# Editing a minibinder against RPABC1

The target is RPABC1 from Glomeromycetes, a subunit shared by RNA polymerases I, II and III. Its binding site includes a helix carrying M26, D29 and R30, a stretch from E145 to P157, a strand through H159 and L162, and a helix bearing K167, L170 and L171. The 77-residue binder meets it mainly with its second helix and fourth strand. Every structure and binding effect described here is predicted by computation, not measured.

Target sequence: MSVLLTESSEQEAARLYRVYKTVKRMVADRGYVVAEHEIPADLDAFREKCTDSGVVNREKMMFQVQKRDDPTEQLLVTFPTEKPVGVKYLKTICTRMSETKVTRGIIVYQGNMTAAANKAIQSMNQGDRVPDKAYYEIDSFSEAELLVNITEHQLVPTHIVLTDEEKKTLLKK

Starting binder, the first lead: QNLVKPGDLYILWDYDTGKFYAILDGEVREVKESELEEVLANFLNSSKEKRLEIVYLIRKIIKYYPGQGNILFRIKR

Folding the sequences together gives this model.
């Protein structure tokens, strides 16, 4: 059967290309260096980079970027194949992050994250605010969340990110 | 001061406390997330469906910039 329950390999590649563009734009908007040539220009370029025999290889989608204003701050973006994504995968990714000295990560999952995985992420993220603990900050997004770049939605209000000082100024009475 | 203009509604999300504030014409009021649609209704002449979409988008933008801290949204009439 060319299409089993959800989508063909061609439909999957097109969908994941959209996800890939969105996440590359998001990390650029967060201040990481993403060169224009690192984003496949079209679906064919994405297929050349990220497929094996016409099927997307999510391991080839993985990438690592540096913060523009602090090159020692690096971010690893991963696309696990397992459904659901559990604590075992988190341990694997944290080991890789430790070995490469990367403290920030994004997991783009298909299906679900397990409750245990979500709890583990929350616990690790709280540790970032304790000076003497290992610093891992991991965000998770479903592939569905990243099908569109939310900042390009016509109803999105204009917004800016404030410093702590700017916030304090606004909240003074 | 230079961050806000008179006549527009601003919604501030405070990352440190997880609270929202509505800012309009020099008045600052803490609001619950559940009150955001009502705050928009008092300011905008739009459908409830459209206002609920704006609230949804505010939540998504907050997630888009995690670890960046505070976000100020400008709502124009």
């Amino acid at each position: 059967m060319s299409v089993l329950l959800t989508e063909s390999s061609e439909q999957e590649a097109a969908r994941l290309y959209r996800v890939y563009k969105t996440v590359k734009r998001m990390v650029a908007d967060r201040g990481y260096v993403v060169a224009e040539h690192e984003i496949p220009a079209d679906l064919d370029a994405f297929r050349e980079k990220c497929t094996d025999s016409g099927v997307v290889n999510r391991e080839k989608m993985m990438f690592q970027v540096q913060k523009r204003d602090d090159p020692t701050e690096q971010l690893l973006v991963t696309f696990p194949t397992e459904k659901p994504v559990g604590v075992k995968y988190l341990k694997t990714i944290c080991t890789r992050m430790s070995e490469t000295k990367v403290t920030r990560g994004i997991i783009v999952y298909q299906g679900n994250m397990t409750a245990a995985a979500n709890k583990a992420i929350q616990s690790m993220n709280q540790g970032d605010r304790v000076p003497d603990k290992a610093y891992y900050e991991i965000d998770s997004f479903s592939e569905a969340e990243l099908l569109v770049n939310i900042t390009e939605h016509q109803l999105v209000p204009t917004h800016i990110v404030l410093t702590d000082e700017e916030k304090k100024t606004l909240l003074k009475k | 001061q230079n961050l806000v203009k008179p006549g527009d509604l601003y919604i501030l999300w405070d990352y440190d406390t997880g609270k929202f504030y509505a800012i309009l014409d020099g008045e600052v009021r803490e609001v619950k997330e559940s009150e955001l649609e009502e705050v928009l209704a008092n300011f905008l002449n739009s459908s409830k469906e459209k206002r609920l979409e704006i609230v949804y988008l505010i939540r998504k933008i907050i997630k888009y910039y995690p670890g960046q801290g505070n976000i100020l949204f400008r709502i124009k009439r």

## Y64L and N70S

What happens when the binder takes Y64L and N70S together? The mutant underperforms the current lead in silico. Y64, on the second helix, lies against target M26 and T151 and hydrogen-bonds to D29, while loop-adjacent N70, on the fourth strand, hydrogen-bonds to target D164. Leucine lacks the ring and hydroxyl, and serine has less reach. Either could matter, but the mutant cannot be placed reliably on the target.

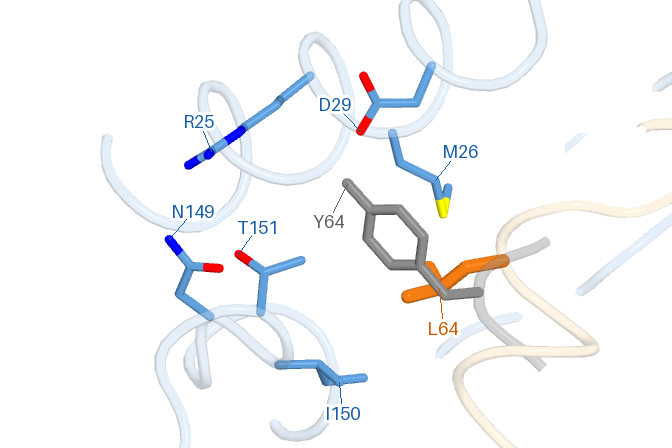
Y64L near target M26, D29 and T151, with the old side chain gray, the new one orange and target residues blue. Dashes in these pictures mark polar contacts in a single prediction; the text goes by what most predictions agree on, which may be fewer bonds.

## I23L

Does I23L, on the binder's second strand, make a difference? Predicted binding is essentially unchanged. Both side chains touch target L170, which seems to accept either greasy shape.

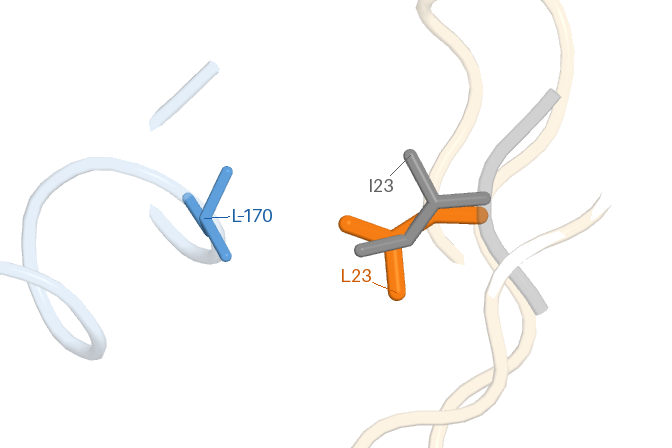
I23L beside target L170.

## E53L and L57Q

How does the second helix respond to E53L and L57Q? This mutant is predicted to bind far more weakly. Binder E53 hydrogen-bonds to target H153, and L57 nestles among target I150, H153, L155 and V156. A polar glutamine plausibly suits that oily patch poorly, though no dependable pose emerges and the two edits are not separated.

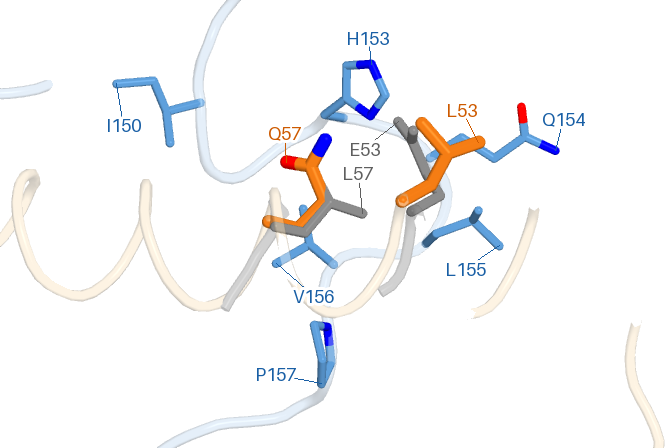
E53L and L57Q near target H153, L155 and V156.

## I61L and Q68E

What about I61L in that helix, with Q68E in the following loop? The pair outperforms in silico and becomes the current lead. Binder Q68 only grazes the target, whereas E68 forms a salt bridge with target R104, despite sitting near the target's acidic E73. I61 touches target I150, T151, V156 and H159, but L61 keeps only H159 in this model. The new charge pair may help, or leucine may sit more comfortably; neither edit is tested alone.

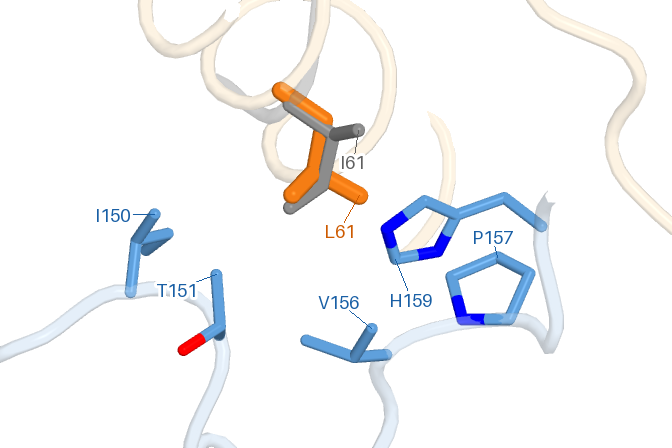
I61L near target I150, T151, V156 and H159.

## Y64W and R74Q

Where do Y64W and R74Q take the design? It is predicted to bind far more tightly, and both edits enter the current lead. Binder W64 preserves the tyrosine's hydrogen bonds to target D29 and R30 and extends its reach to T22 and N149. Tryptophan offers a broader ring while still donating a hydrogen bond. On the fourth strand, Q74 keeps the backbone pairing that R74 makes with target T158. The contacts point toward tryptophan, although glutamine may contribute.

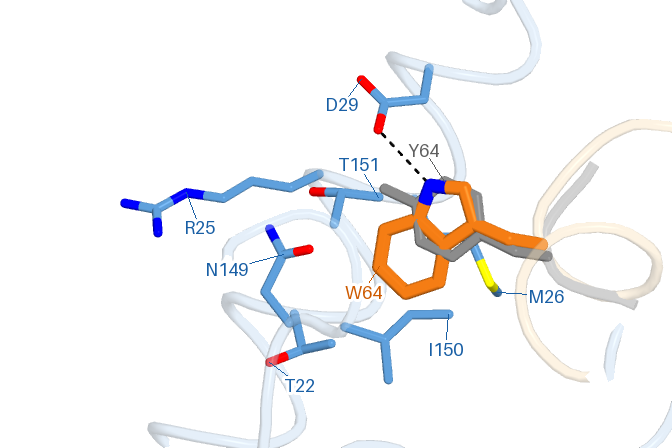
Y64W among target T22, M26, D29, N149 and I150.

## P66S

What does P66S do in the loop after the second helix? It outperforms the current lead in silico and is carried forward. Proline rests against target R30, whereas serine makes a hydrogen bond to it involving the backbone. Binder E68 also settles against R30, and N70 gains a hydrogen bond to the backbone of target L162, while I71 leaves target H159. Removing proline's rigid ring may let the loop seat itself better.

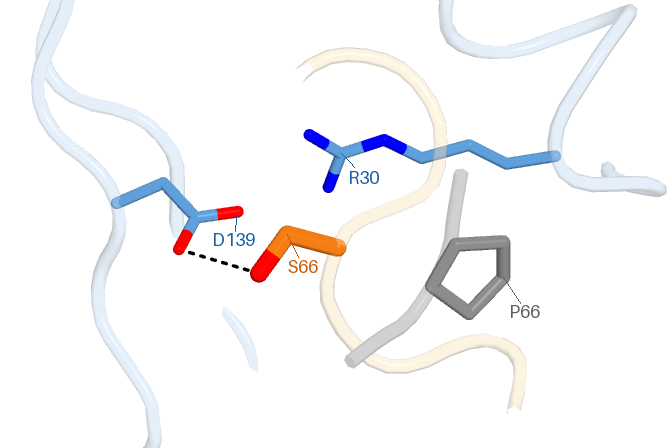
P66S near target R30 and D139.

## D14Y and W64H

How do D14Y and W64H fare? Binding is predicted to be weaker than for the current lead. On the binder's first strand, Y14 trades aspartate's salt bridge with target K167 for a hydrogen bond and contact with L171. H64 retains the bonds to target D29 and R30 but no longer reaches T22 or N149. Binder N70 also loses hydrogen bonds. The smaller ring and the missing charge pair are both plausible causes.

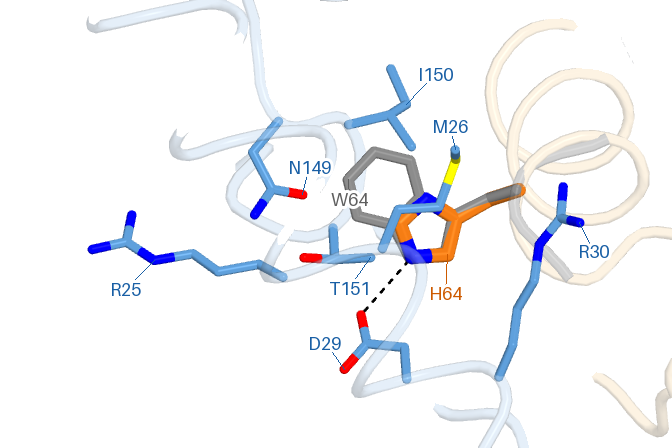
W64H near target M26, D29, R30 and I150.

## D16Y and L61M

Do D16Y and L61M shift the prediction? The mutant performs about like the current lead, which stays. In its binder loop, Y16 gives up aspartate's salt bridge with target K167, removes a like-charge approach to D164, and touches R129 and V130. M61 adds target T151 and V156 to leucine's I150 and H159, while binder E68 loses its bridge to R104. Gains and losses may cancel.

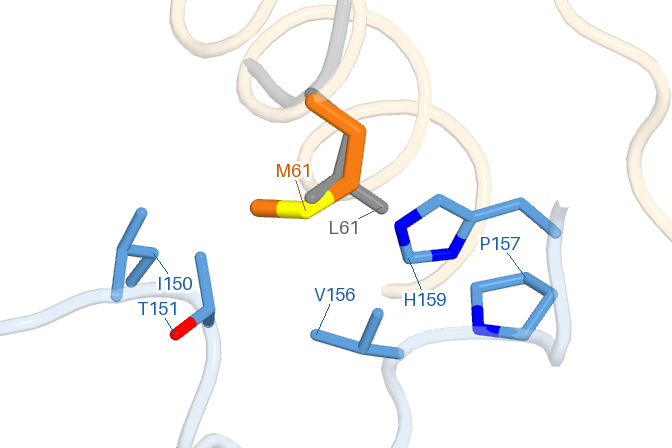
L61M near target I150, T151, V156 and H159.

## L61W

And L61W by itself? It underperforms by a wide margin in silico. Binder W61 still touches target I150 and H159 and adds T151, but W64 loses target N149, and E68 loses target R30 and K67. The contacts alone do not explain so large a drop. Since isoleucine, leucine and methionine are all accommodated, the bulky, rigid ring probably crowds this spot.

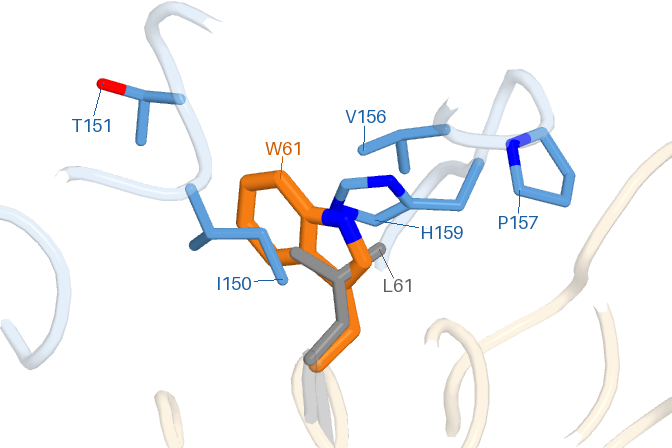
L61W near target I150, T151 and H159.

## K50E

What if K50E reverses a charge on the second helix? Predicted binding hardly moves. Binder K50 just brushes target L155 in the current lead, and E50 leans against it. Neither has a charged partner on the target, which may explain the indifference.

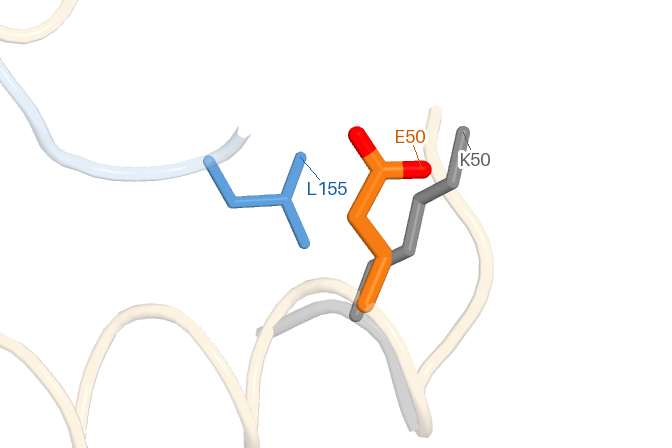
K50E beside target L155.

## S66N and L72D

What follows from S66N and L72D? The mutant is predicted to bind much more weakly. Binder N66 touches target R30 but loses serine's hydrogen bond. On the fourth strand, D72 keeps the backbone pairing with target I160, yet places a carboxylate against L162 and L170, where leucine offers a matching oily surface. Shielding a charge from water is costly, making L72D the likelier cause, though the loop edit may share the blame.

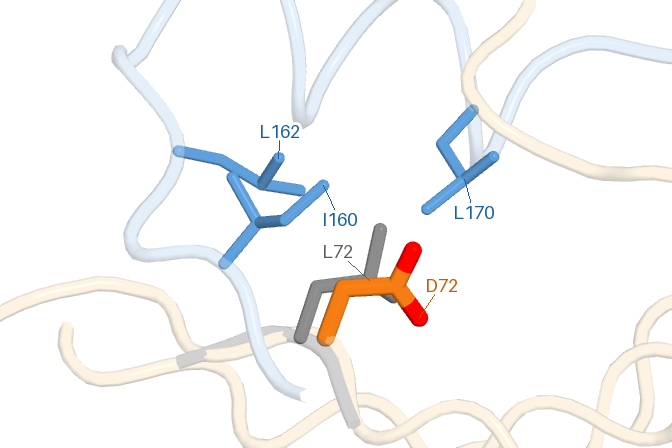
L72D near target I160, L162 and L170.

## N70D

Does N70D change matters? In silico, it is level with the current lead. Binder D70 keeps the backbone pairing with target L162 and gains a salt bridge to K167. It also loses asparagine's other hydrogen bonds to L162 and D164, and brings like charges together at D164. Attraction and repulsion seem to balance.

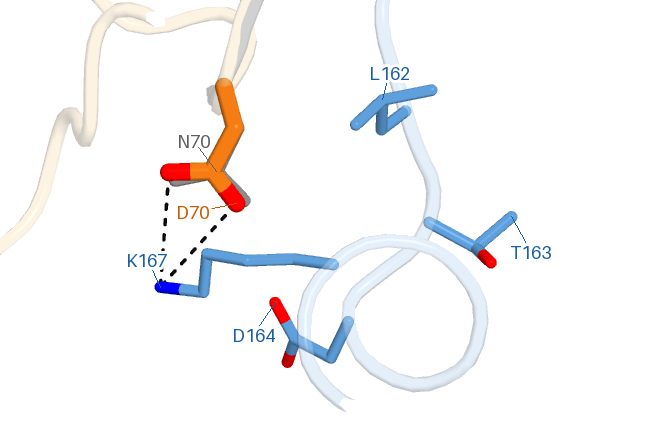
N70D near target L162, D164 and K167.

## V4S and E68M

What comes of the loop edits V4S and E68M? There is no clear change in predicted binding. Binder residue 4 only skims target L170 either way. M68 gives up salt bridges to target K67 and R104 but touches R30 and V161, while binder S66 picks up a hydrogen bond to R104. A negative charge at 68 therefore appears replaceable.

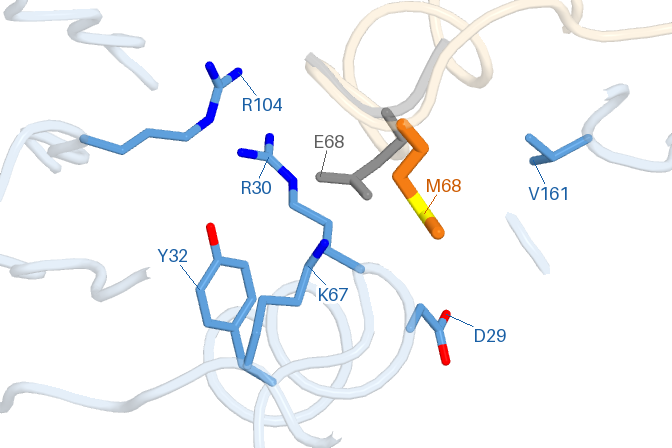
E68M near target R30, K67, R104 and V161.

## E53Q

How does E53Q compare with the current lead? The two are predicted to bind similarly. Binder Q53 stays against target L155 but loses glutamate's hydrogen bond to H153. That bond seems dispensable, which suggests that L57Q drove the earlier E53L and L57Q result, although leucine at 53 is never tried alone.

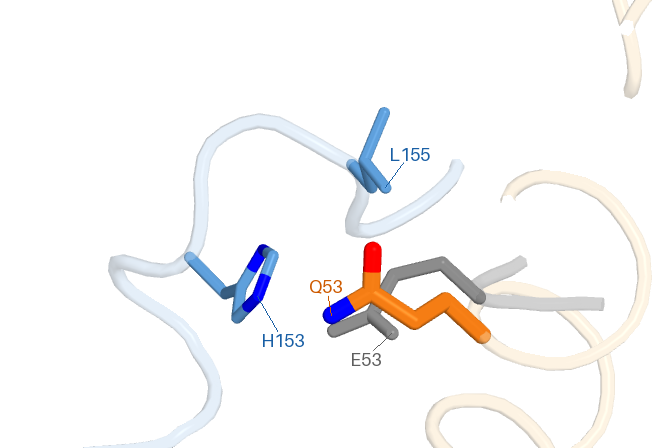
E53Q near target H153 and L155.

## L12P

What does L12P do to the binder's first strand? It leaves predicted binding about the same. Leucine touches target L171, and proline touches both L170 and L171, with small gains and losses elsewhere. Proline usually disrupts strands, so this tolerance deserves caution, but it does preserve a nonpolar contact.

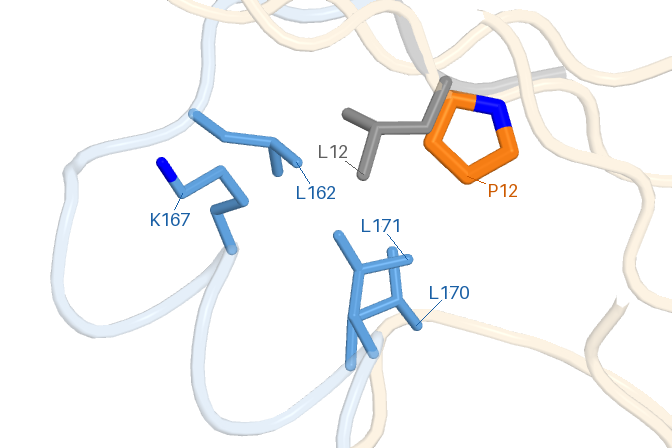
L12P near target L170 and L171.

## I23L

Does I23L behave differently on the current lead? Once more, the mutant neither outperforms nor underperforms in silico. Leucine replaces isoleucine against target L170, and the branching again seems unimportant.

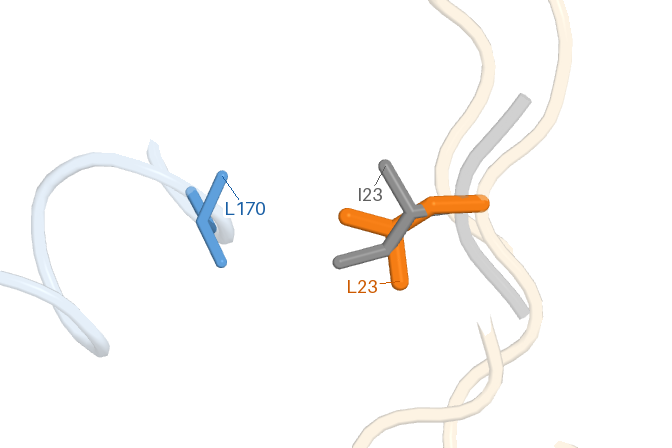
I23L next to target L170.

## What this target wants from a binder

The best design carries I61L, Y64W, P66S, Q68E and R74Q. It is predicted to bind far more tightly than the start, with a confidently modelled interface.

Final binder: QNLVKPGDLYILWDYDTGKFYAILDGEVREVKESELEEVLANFLNSSKEKRLEIVYLIRKLIKWYSGEGNILFQIKR

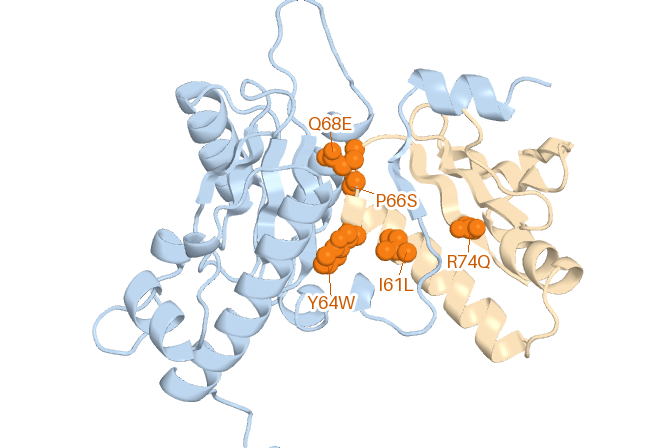
The whole final complex, with the target pale blue, the binder pale orange and side chains that differ from the start as orange spheres.

The predictions favor a large aromatic hydrogen-bond donor at binder position 64, where tryptophan spans target T22, M26, N149 and I150 and bonds to D29. Mutants carrying leucine or histidine there underperform, though each has a second edit. Position 61 suits a medium-sized nonpolar side chain against target I150 and H159, and position 66 favors serine over proline beside target R30.

The modelled interface also rests on backbone pairing between binder 70, 72 and 74 and target L162, I160 and T158. Leucines at binder 57 and 72 cover oily patches around target L155 and L162, and appear worth keeping. Binder K60 and K63 pair with target E145 throughout the start and final models, but are untested.

There seems to be latitude at binder 4, 12, 23, 50, 53, 68 and 70, where the edits that leave predicted binding unchanged include several changes of charge. What the predictions argue against is tryptophan at 61 and, less directly, a smaller side chain at 64 or polar and charged groups at 57 and 72.